# Mutational analysis of a nanobody against a DUF2283 domain-containing protein

Target, a DUF2283 domain-containing protein: MEGLKNLVVEDLSKLWIEYDRNTDTLYINFGEGEPDESVLIGDNVIANIREGRLISIIVTDFSRLAGL

Starting nanobody, numbered sequentially rather than by an antibody scheme: EVQLVESGGGLVQPGGSLRLSCAASGVISNIYRMGWFRQAPGKGREFVATHGRVRGGSRTNYADSVKGRFTISRDNAGNSVYLQMNSLRAEDTAVYYCLFLGPRPGGPSGSALYWGQGTQVTVSS

The predicted pose of the binder on its target:
């Protein structure tokens, strides 16, 4: 998780959140564009980064984490 | 619609080897990260191995429980990913899912994670 220290969120005005029940995956989107980095944090969180800015987070196995 | 199809699972004795394959059907214009997760009965999907783009190249990550025994690779010409599993143990028994991370269909905004249907790996005497 140290790899995400000091990341800058791209643009909070573009925030949207979507839960996909079929795959139990939460998508949190902060920005646009194609990521130039895609980092796995722990076992189930993927952070997508473009030019040093965090543009999205994807959480797998989300219902288990949220107690659902 | 993009579909991922795993193959190569089966029944194997402890100490044996299997090679899993995963192929994408449909159009994925760009792949940011690909990999393998597994799920044993009554558990969540556990990270096994991933390969994805990072600044300056790519990075491969393995779960500690599989390091030195499992190797992820990809087909340079296509949308396929492989998992070579050596020195298999009973605790490796699970359904193995491949995943691809790529552009969300229907727009440039965000990413979508695509999962396969799973292939069973059973390690038993």
């Amino acid at each position: 998780m140290e790899g995400l220290k000091n990341l800058v969120v791209e643009d909070l005005s573009k925030l949207w959140i979507e839960y996909d029940r079929n795959t139990d995956t939460l998508y949190i989107n902060f920005g646009e564009g194609e990521p130039d980095e895609s980092v796995l944090i722990g076992d189930n969180v993927i952070a997508n980064i473009r030019e040093g800015r965090l543009i999205s987070i994807i959480v797998t196995d989300f219902s288990r984490l949220a107690g659902l | 619609e993009v579909q991922l199809v795993e193959s190569g699972g089966g029944l194997v004795q402890p100490g044996g080897s299997l090679r899993l394959s995963c192929a994408a059907s449909g159009v994925i214009s760009n792949i940011y990260r690909m990999g393998w997760f597994r799920q044993a009965p009554g558990k969540g999907r556990e990270f096994v191995a991933t390969h994805g783009r990072v600044r300056g190249g790519s990075r491969t990550n393995y779960a500690d429980s599989v390091k030195g025994r499992f190797t992820i690779s990809r087909d340079n010409a296509g949308n396929s990913v492989y998992l070579q599993m050596n020195s298999l143990r009973a605790e490796d028994t699970a359904v193995y899912y491949c995943l691809f991370l790529g552009p969300r269909p229907g727009g440039p905004s965000g990413s979508a994670l695509y999962w396969g249907q799973g292939t069973q790996v059973t390690v038993s005497s």

All structures and effects on binding are computational predictions, and none has been tested by experiment.

## R33M + S111Y

The candidate R33M + S111Y outperforms the starting sequence in silico. The starting nanobody cannot be placed reliably on the target, whereas this one can. Met33 in CDR1 rests on target Ser38, Val39, Leu40 and Ile46. Tyr111 in CDR3 hydrogen-bonds to target Asn29 and Ser56 and lies against Pro35, Ser56 and Ile58. Methionine plausibly suits its largely nonpolar patch better than arginine, and tyrosine offers more surface than serine, but their contributions cannot be separated. The candidate becomes the parent sequence, to which further mutations are added.

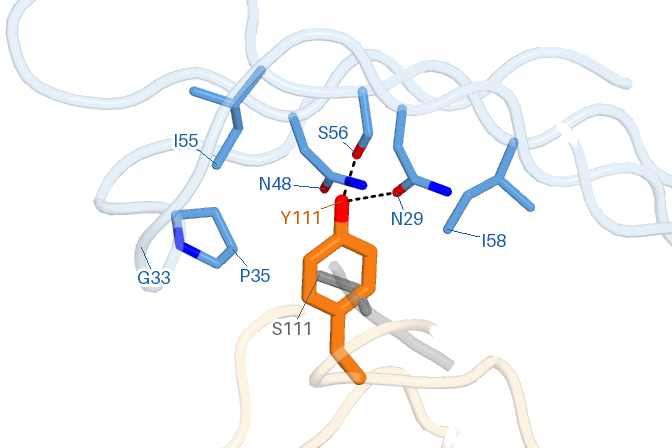
S111Y near target Asn29, Pro35, Ser56 and Ile58, with the old side chain in gray, the new one in orange and target residues in blue. Each close-up shows one of several predicted models, with close polar atoms joined by dashes; some don't hold up in repeat predictions, and the text doesn't count them.

## Y32K

Predicted binding is improved by Y32K. Like the tyrosine it replaces in CDR1, Lys32 lies against target Glu34 and Pro35, but it adds a salt bridge to Glu34 and a hydrogen bond to the Pro35 backbone. A positive charge probably complements this acidic loop. Elsewhere, binder Arg55 engages target Glu37 and binder Arg104 meets target Trp16, while binder Asn30 and Arg53 give up hydrogen bonds to the loop. The mutation is carried forward.

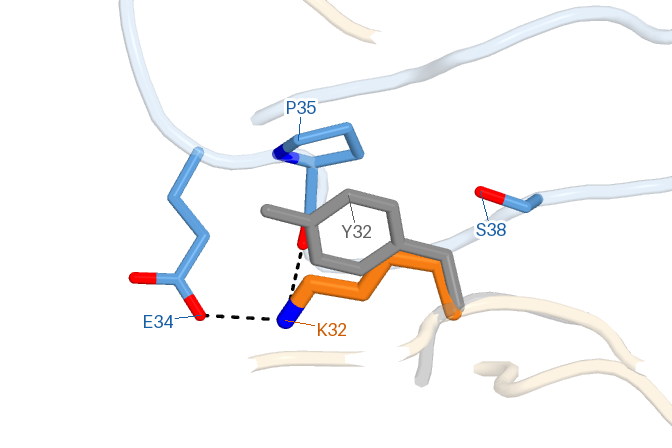
Y32K with target Glu34, Pro35 and Ser38.

## L101D

The L101D candidate is inferior to the parent sequence by the score. Leu101 in CDR3 only grazes target Ser38, Ile46, Asn48 and Ile58, whereas Asp101 hydrogen-bonds to Ser38 and Asn48. These bonds may not repay the cost of stripping water from a carboxylate beside the target's isoleucines. Leucine is retained.

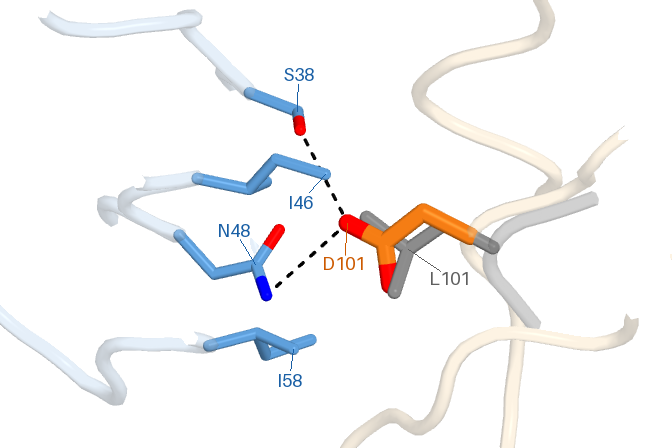
L101D with target Ser38, Ile46, Asn48 and Ile58.

## S109L + L113G

With S109L + L113G, predicted binding is greatly reduced, and the pair is discarded. No reliable complex is obtained. In the parent CDR3, Ser109 brushes target Trp16, while Leu113 covers target Ile46 and Ile58 and hydrogen-bonds through its backbone to target Tyr27. Glycine would remove that nonpolar cover and loosen the loop, although the larger residue at 109 may also contribute.

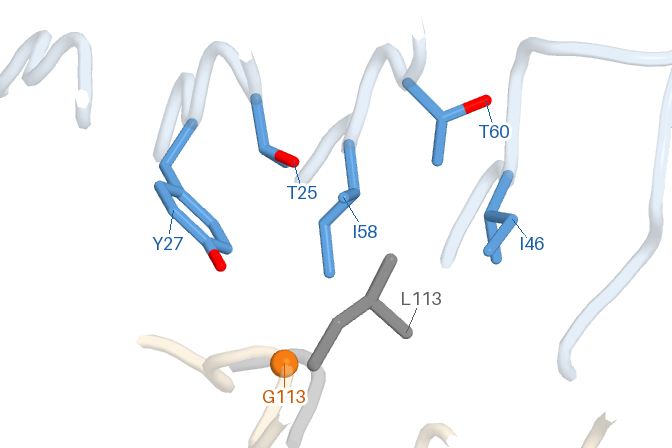
L113G with target Thr25, Tyr27, Ile46, Ile58 and Thr60.

## L101I

L101I underperforms the parent sequence in silico by a wide margin and is not kept. Binder Ile101 makes fuller contact with target Ile46 and Ile58 than leucine does, but binder Leu113 loses its contact with Ile46. Branching close to the backbone may disturb the arrangement of CDR3, though the contacts do not explain so large an effect.

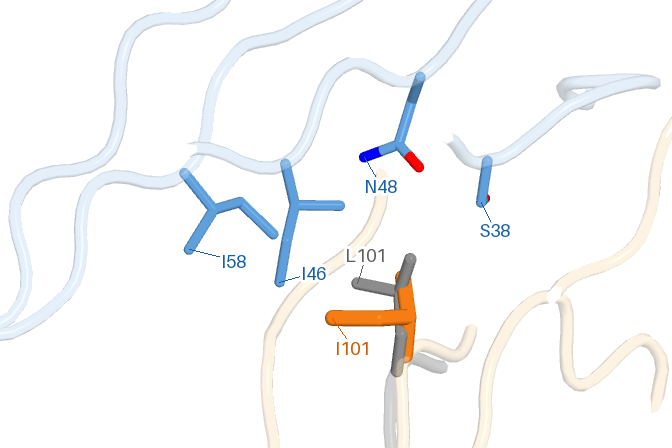
L101I among target Ser38, Ile46, Asn48 and Ile58.

## R53N + R104W

R53N + R104W reduces predicted binding. In CDR2, Asn53 preserves the main-chain hydrogen bond to target Ser38. In CDR3, Trp104 lies against target Trp16, as arginine does, but cannot replace the salt bridge to target Glu18. That lost charge pair is a likely cause, although neither mutation is examined alone. Both arginines stay.

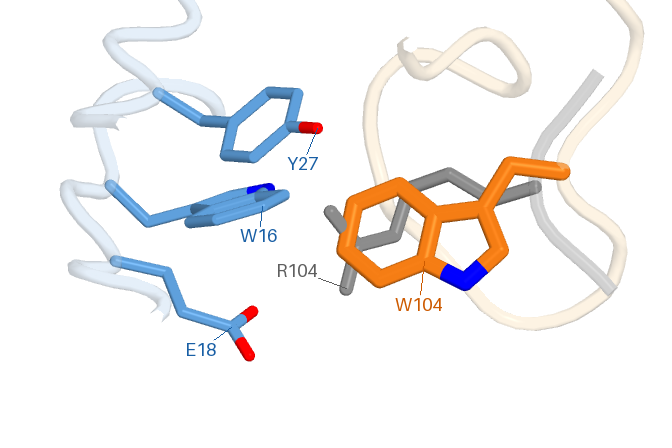
R104W with target Trp16, Glu18 and Tyr27.

## V54S

By the score, V54S is inferior to the parent sequence. Val54 in CDR2 sits against target Glu37, which the smaller serine hardly reaches. Neighboring binder Arg55 also loses its packing and backbone hydrogen bond with Glu37. Valine thus appears to help seat this stretch of CDR2 on the target strand, and it is retained.

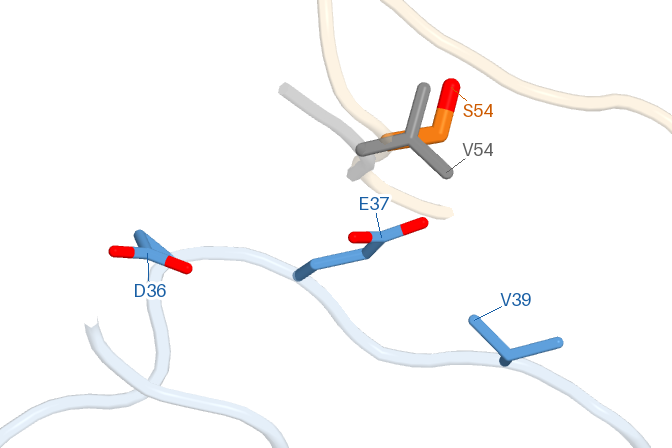
V54S beside target Asp36, Glu37 and Val39.

## M33G + S109T

The candidate M33G + S109T underperforms severely in silico and is dropped. It has no dependable binding orientation. Glycine removes the binder side chain that covers target Ser38, Val39 and Ile46, whereas threonine replaces a serine only marginally in contact with target Trp16. Loss of methionine is the more plausible cause, but the pair does not establish this.

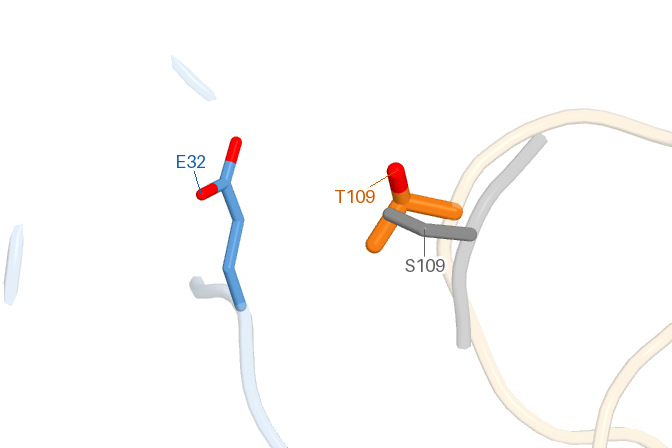
S109T with target Glu32.

## S109D + Y111E

Predicted binding is essentially unchanged by S109D + Y111E, and the parent sequence stands. Binder Asp109 skims target Trp16 and Asn29, while binder Glu111 keeps the contact with target Pro35 but not Glu34. Binder Asn30 gains a hydrogen bond to Glu34, Lys32 loses its bond to Pro35, and Ala112 leaves target Tyr27. The mutated positions seem to tolerate acidic residues, at least together.

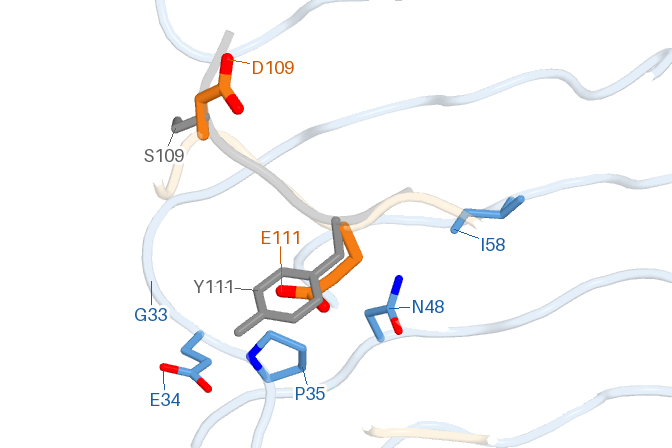
Y111E and S109D with target Glu34, Pro35, Asn48 and Ile58.

## T50L + L101F

T50L + L101F is far inferior by the score and is set aside. The nanobody no longer adopts a credible bound position. In the parent sequence, Thr50 in CDR2 lightly touches target Leu40, and Leu101 has similarly slight contact with target Ser38, Ile46, Asn48 and Ile58. Slight contact need not mean spare room, and either larger side chain could crowd the interface or the nanobody's own loops.

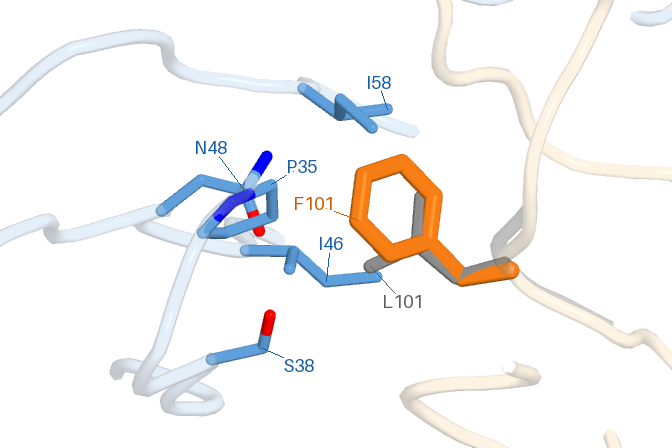
L101F with target Pro35, Ser38, Ile46, Asn48 and Ile58.

## V54F + L113F

V54F + L113F sharply reduces predicted binding. The complex cannot be modeled with confidence, so the new contacts are unknown. Binder Val54 normally meets target Glu37, and binder Leu113 meets target Ile46 and Ile58. A rigid aromatic ring may be too bulky at either site. Neither mutation is kept.

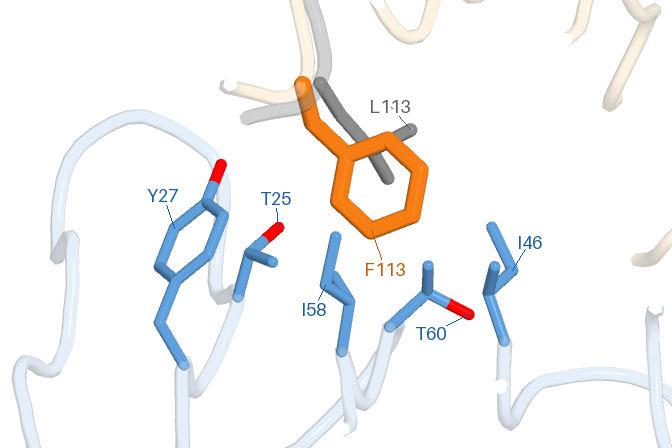
L113F laid onto the parent pose, with target Thr25, Tyr27, Ile46, Ile58 and Thr60.

## L101H + Y111N

In silico, L101H + Y111N greatly underperforms the parent sequence and is rejected. Binder His101 hydrogen-bonds to target Asn48. Binder Asn111 gives up the tyrosine's packing against target Glu34 and Pro35 for glancing contacts with Tyr27, Asn29, Ser56 and Ile58. As with L101D, a new polar bond accompanies a poorer result, which suggests a preference for leucine at 101, although Asn111 may share responsibility.

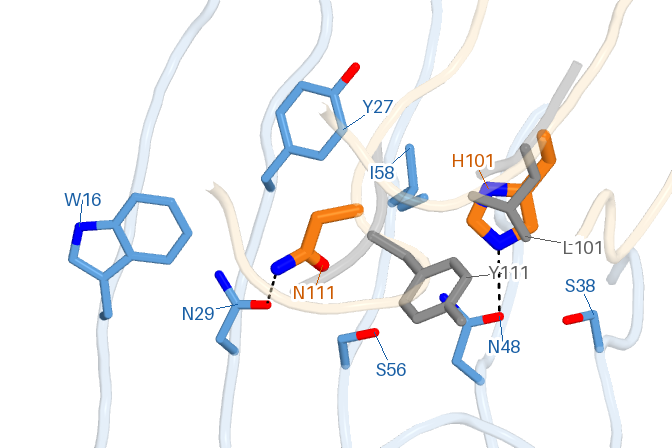
Y111N and L101H with target Tyr27, Asn29, Ser38, Asn48, Ser56 and Ile58.

## G52A + L113P

The candidate G52A + L113P is superior by the score and becomes the parent sequence. Ala52 in CDR2, like glycine, scarcely contacts target Ser38. Binder Pro113 loses the backbone hydrogen bond to target Tyr27 and the contact with Ile46, but nestles against Thr25, Tyr27, Ile58 and Thr60. Its ring may fit these strands while stiffening CDR3, though an effect of Ala52 cannot be excluded.

The wider interface also shifts. Binder Met33 and framework Phe37 reach target Leu40, and the backbone of framework Phe47 bonds to target Asp43. Binder Arg55 and Arg104 release target Glu37 and Trp16, respectively.

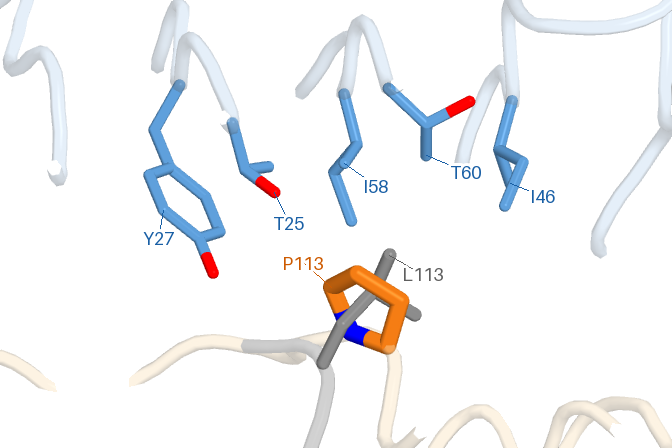
L113P with target Thr25, Tyr27, Ile46, Ile58 and Thr60.

## R53A + A112P

R53A + A112P is about level with the parent sequence by the score and is not adopted. Binder Ala53 maintains the main-chain bond to target Ser38, and binder Pro112 rests on target Tyr27 as alanine does. The framework gains contacts with target Thr23 and Thr60, while some contacts with target Leu40 and Asp43 lapse. The arginine side chain at 53 appears dispensable here, consistent with an interaction made through the backbone.

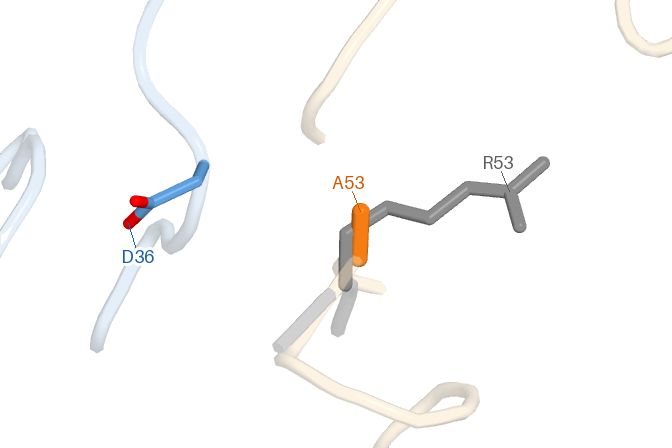
R53A with target Asp36.

## R53F + A112F

Predicted binding is strongly reduced with R53F + A112F. Binder Phe112 reaches target Trp16 as well as Tyr27, but binder Phe53 lacks the main-chain bond to target Ser38 and only brushes Asp36, Glu37 and Ser38. Contacts with target Leu40 and Asp43 also lapse, but they do so without penalty in the preceding candidate. The lost backbone pairing or the bulk of either ring is therefore a likelier cause. The parent sequence is kept.

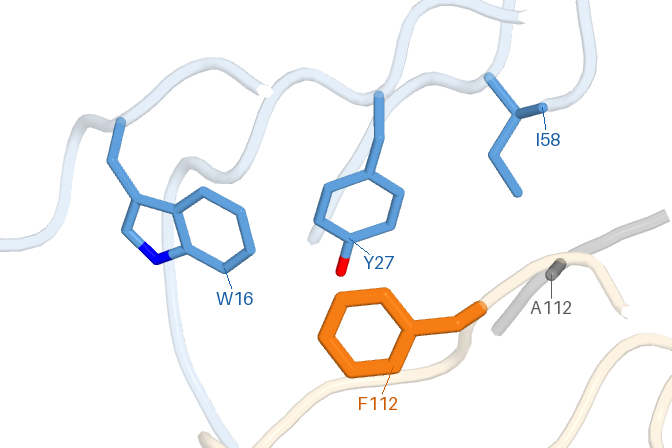
A112F with target Trp16, Tyr27 and Ile58.

## Y111H + P113T

Y111H + P113T is markedly inferior by the score and is not carried forward. No convincing bound arrangement remains. In the parent sequence, Tyr111 hydrogen-bonds to target Glu34 and lies against Glu34 and Pro35, while Pro113 covers target Thr25, Tyr27, Ile58 and Thr60. Histidine has a shorter reach, and threonine lacks proline's backbone constraint, so either could unseat CDR3.

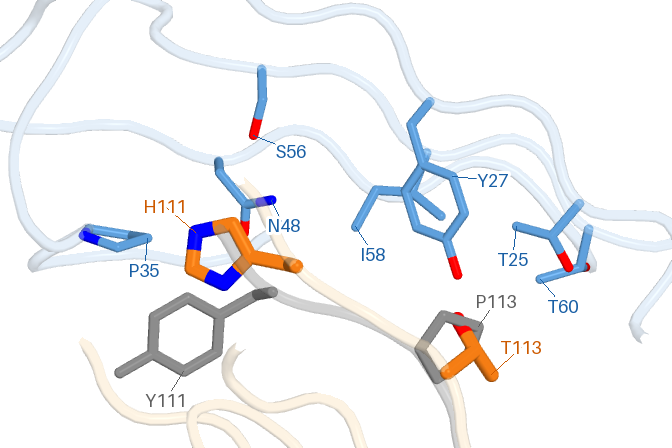
Y111H and P113T with target Thr25, Tyr27, Pro35, Ile58 and Thr60.

## N30R + K32M

N30R + K32M outperforms the parent sequence in silico, and both CDR1 mutations are kept. Binder Asn30 hardly reaches target Glu34, but Arg30 takes over the Glu34 salt bridge and the Pro35 backbone hydrogen bond from binder Lys32. Met32 now lies along target Pro35, Asp36, Glu37 and Ser38, while binder Tyr111 loses its packing against Glu34. The pair seems to preserve the charge interaction while extending contact along the strand.

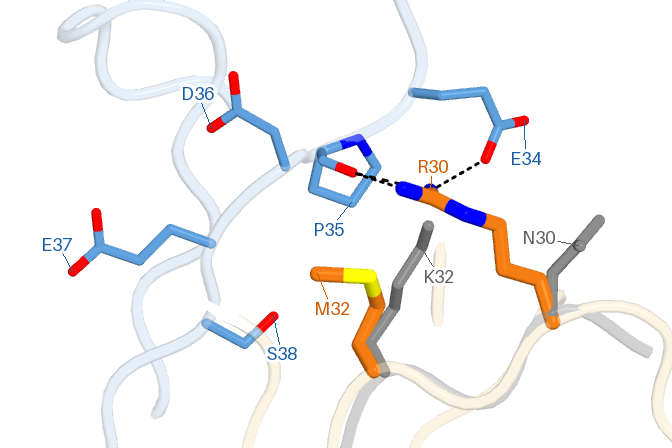
K32M and N30R with target Glu34, Pro35, Asp36, Glu37 and Ser38.

## R55G

R55G reduces predicted binding. In the current parent sequence, Arg55 in CDR2 lies against target Asp36 and Glu51 and forms both a salt bridge and a main-chain hydrogen bond with Asp36. Glycine keeps only the main-chain bond. The side chain's charge and packing therefore probably matter, although added flexibility could also contribute. Arginine is retained.

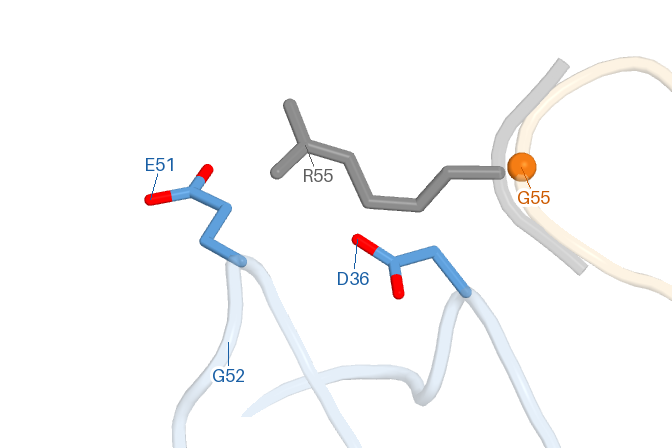
R55G with target Asp36, Glu51 and Gly52.

## N30R + Y32M + R33M + G52A + S111Y + L113P

The best design combines these mutations and is far superior to the starting nanobody by the score, with a confidently modeled interface.

Final sequence: EVQLVESGGGLVQPGGSLRLSCAASGVISRIMMMGWFRQAPGKGREFVATHARVRGGSRTNYADSVKGRFTISRDNAGNSVYLQMNSLRAEDTAVYYCLFLGPRPGGPSGYAPYWGQGTQVTVSS

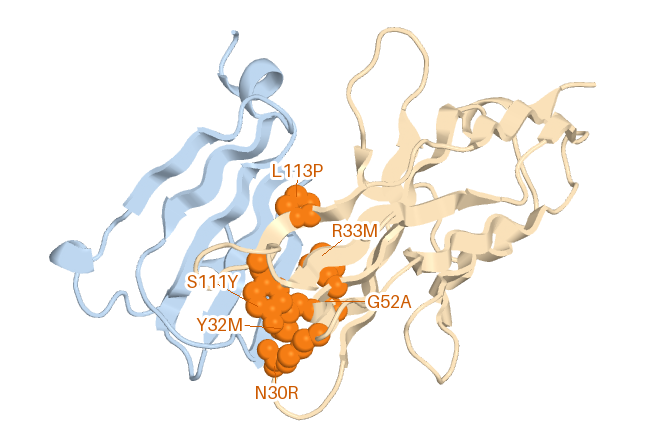
The final complex, with the target in pale blue, the binder in pale orange and side chains that differ from the start as orange spheres.

## What the predictions favor

The predictions favor nonpolar side chains of the appropriate shape over the target's strands. Binder Met33 covers target Ser38 to Leu40 and Ile46, binder Leu101 meets Ile46, and binder Pro113 sits on target Thr25, Tyr27, Ile58 and Thr60. Framework Phe37 and Phe47 extend this surface to target Leu40, and framework Trp115 reaches Thr60.

Around this patch, the modeled interface pairs long, positive side chains with the target's acidic residues: binder Arg30 with Glu34, Arg55 with Asp36, Arg59 with Glu37 and Arg104 with Glu18. Binder positions 53 and 55 bond backbone to backbone with target Ser38 and Asp36, supported by packing from binder Met32 and Val54. Binder positions 53, 109, 111 and 112 accept some paired substitutions with little predicted change.

The predictions argue against replacing binder Leu101, even with isoleucine or a residue that adds hydrogen bonds, and against trimming Val54 or Arg55. Evidence from paired mutations, which is less certain, also disfavors glycine at 33 or 113, threonine at 113, loss of Arg104, and phenylalanine at 53, 54, 101, 112 or 113. Overall, they favor a close nonpolar fit, intact backbone pairing and complementary charge over added bulk.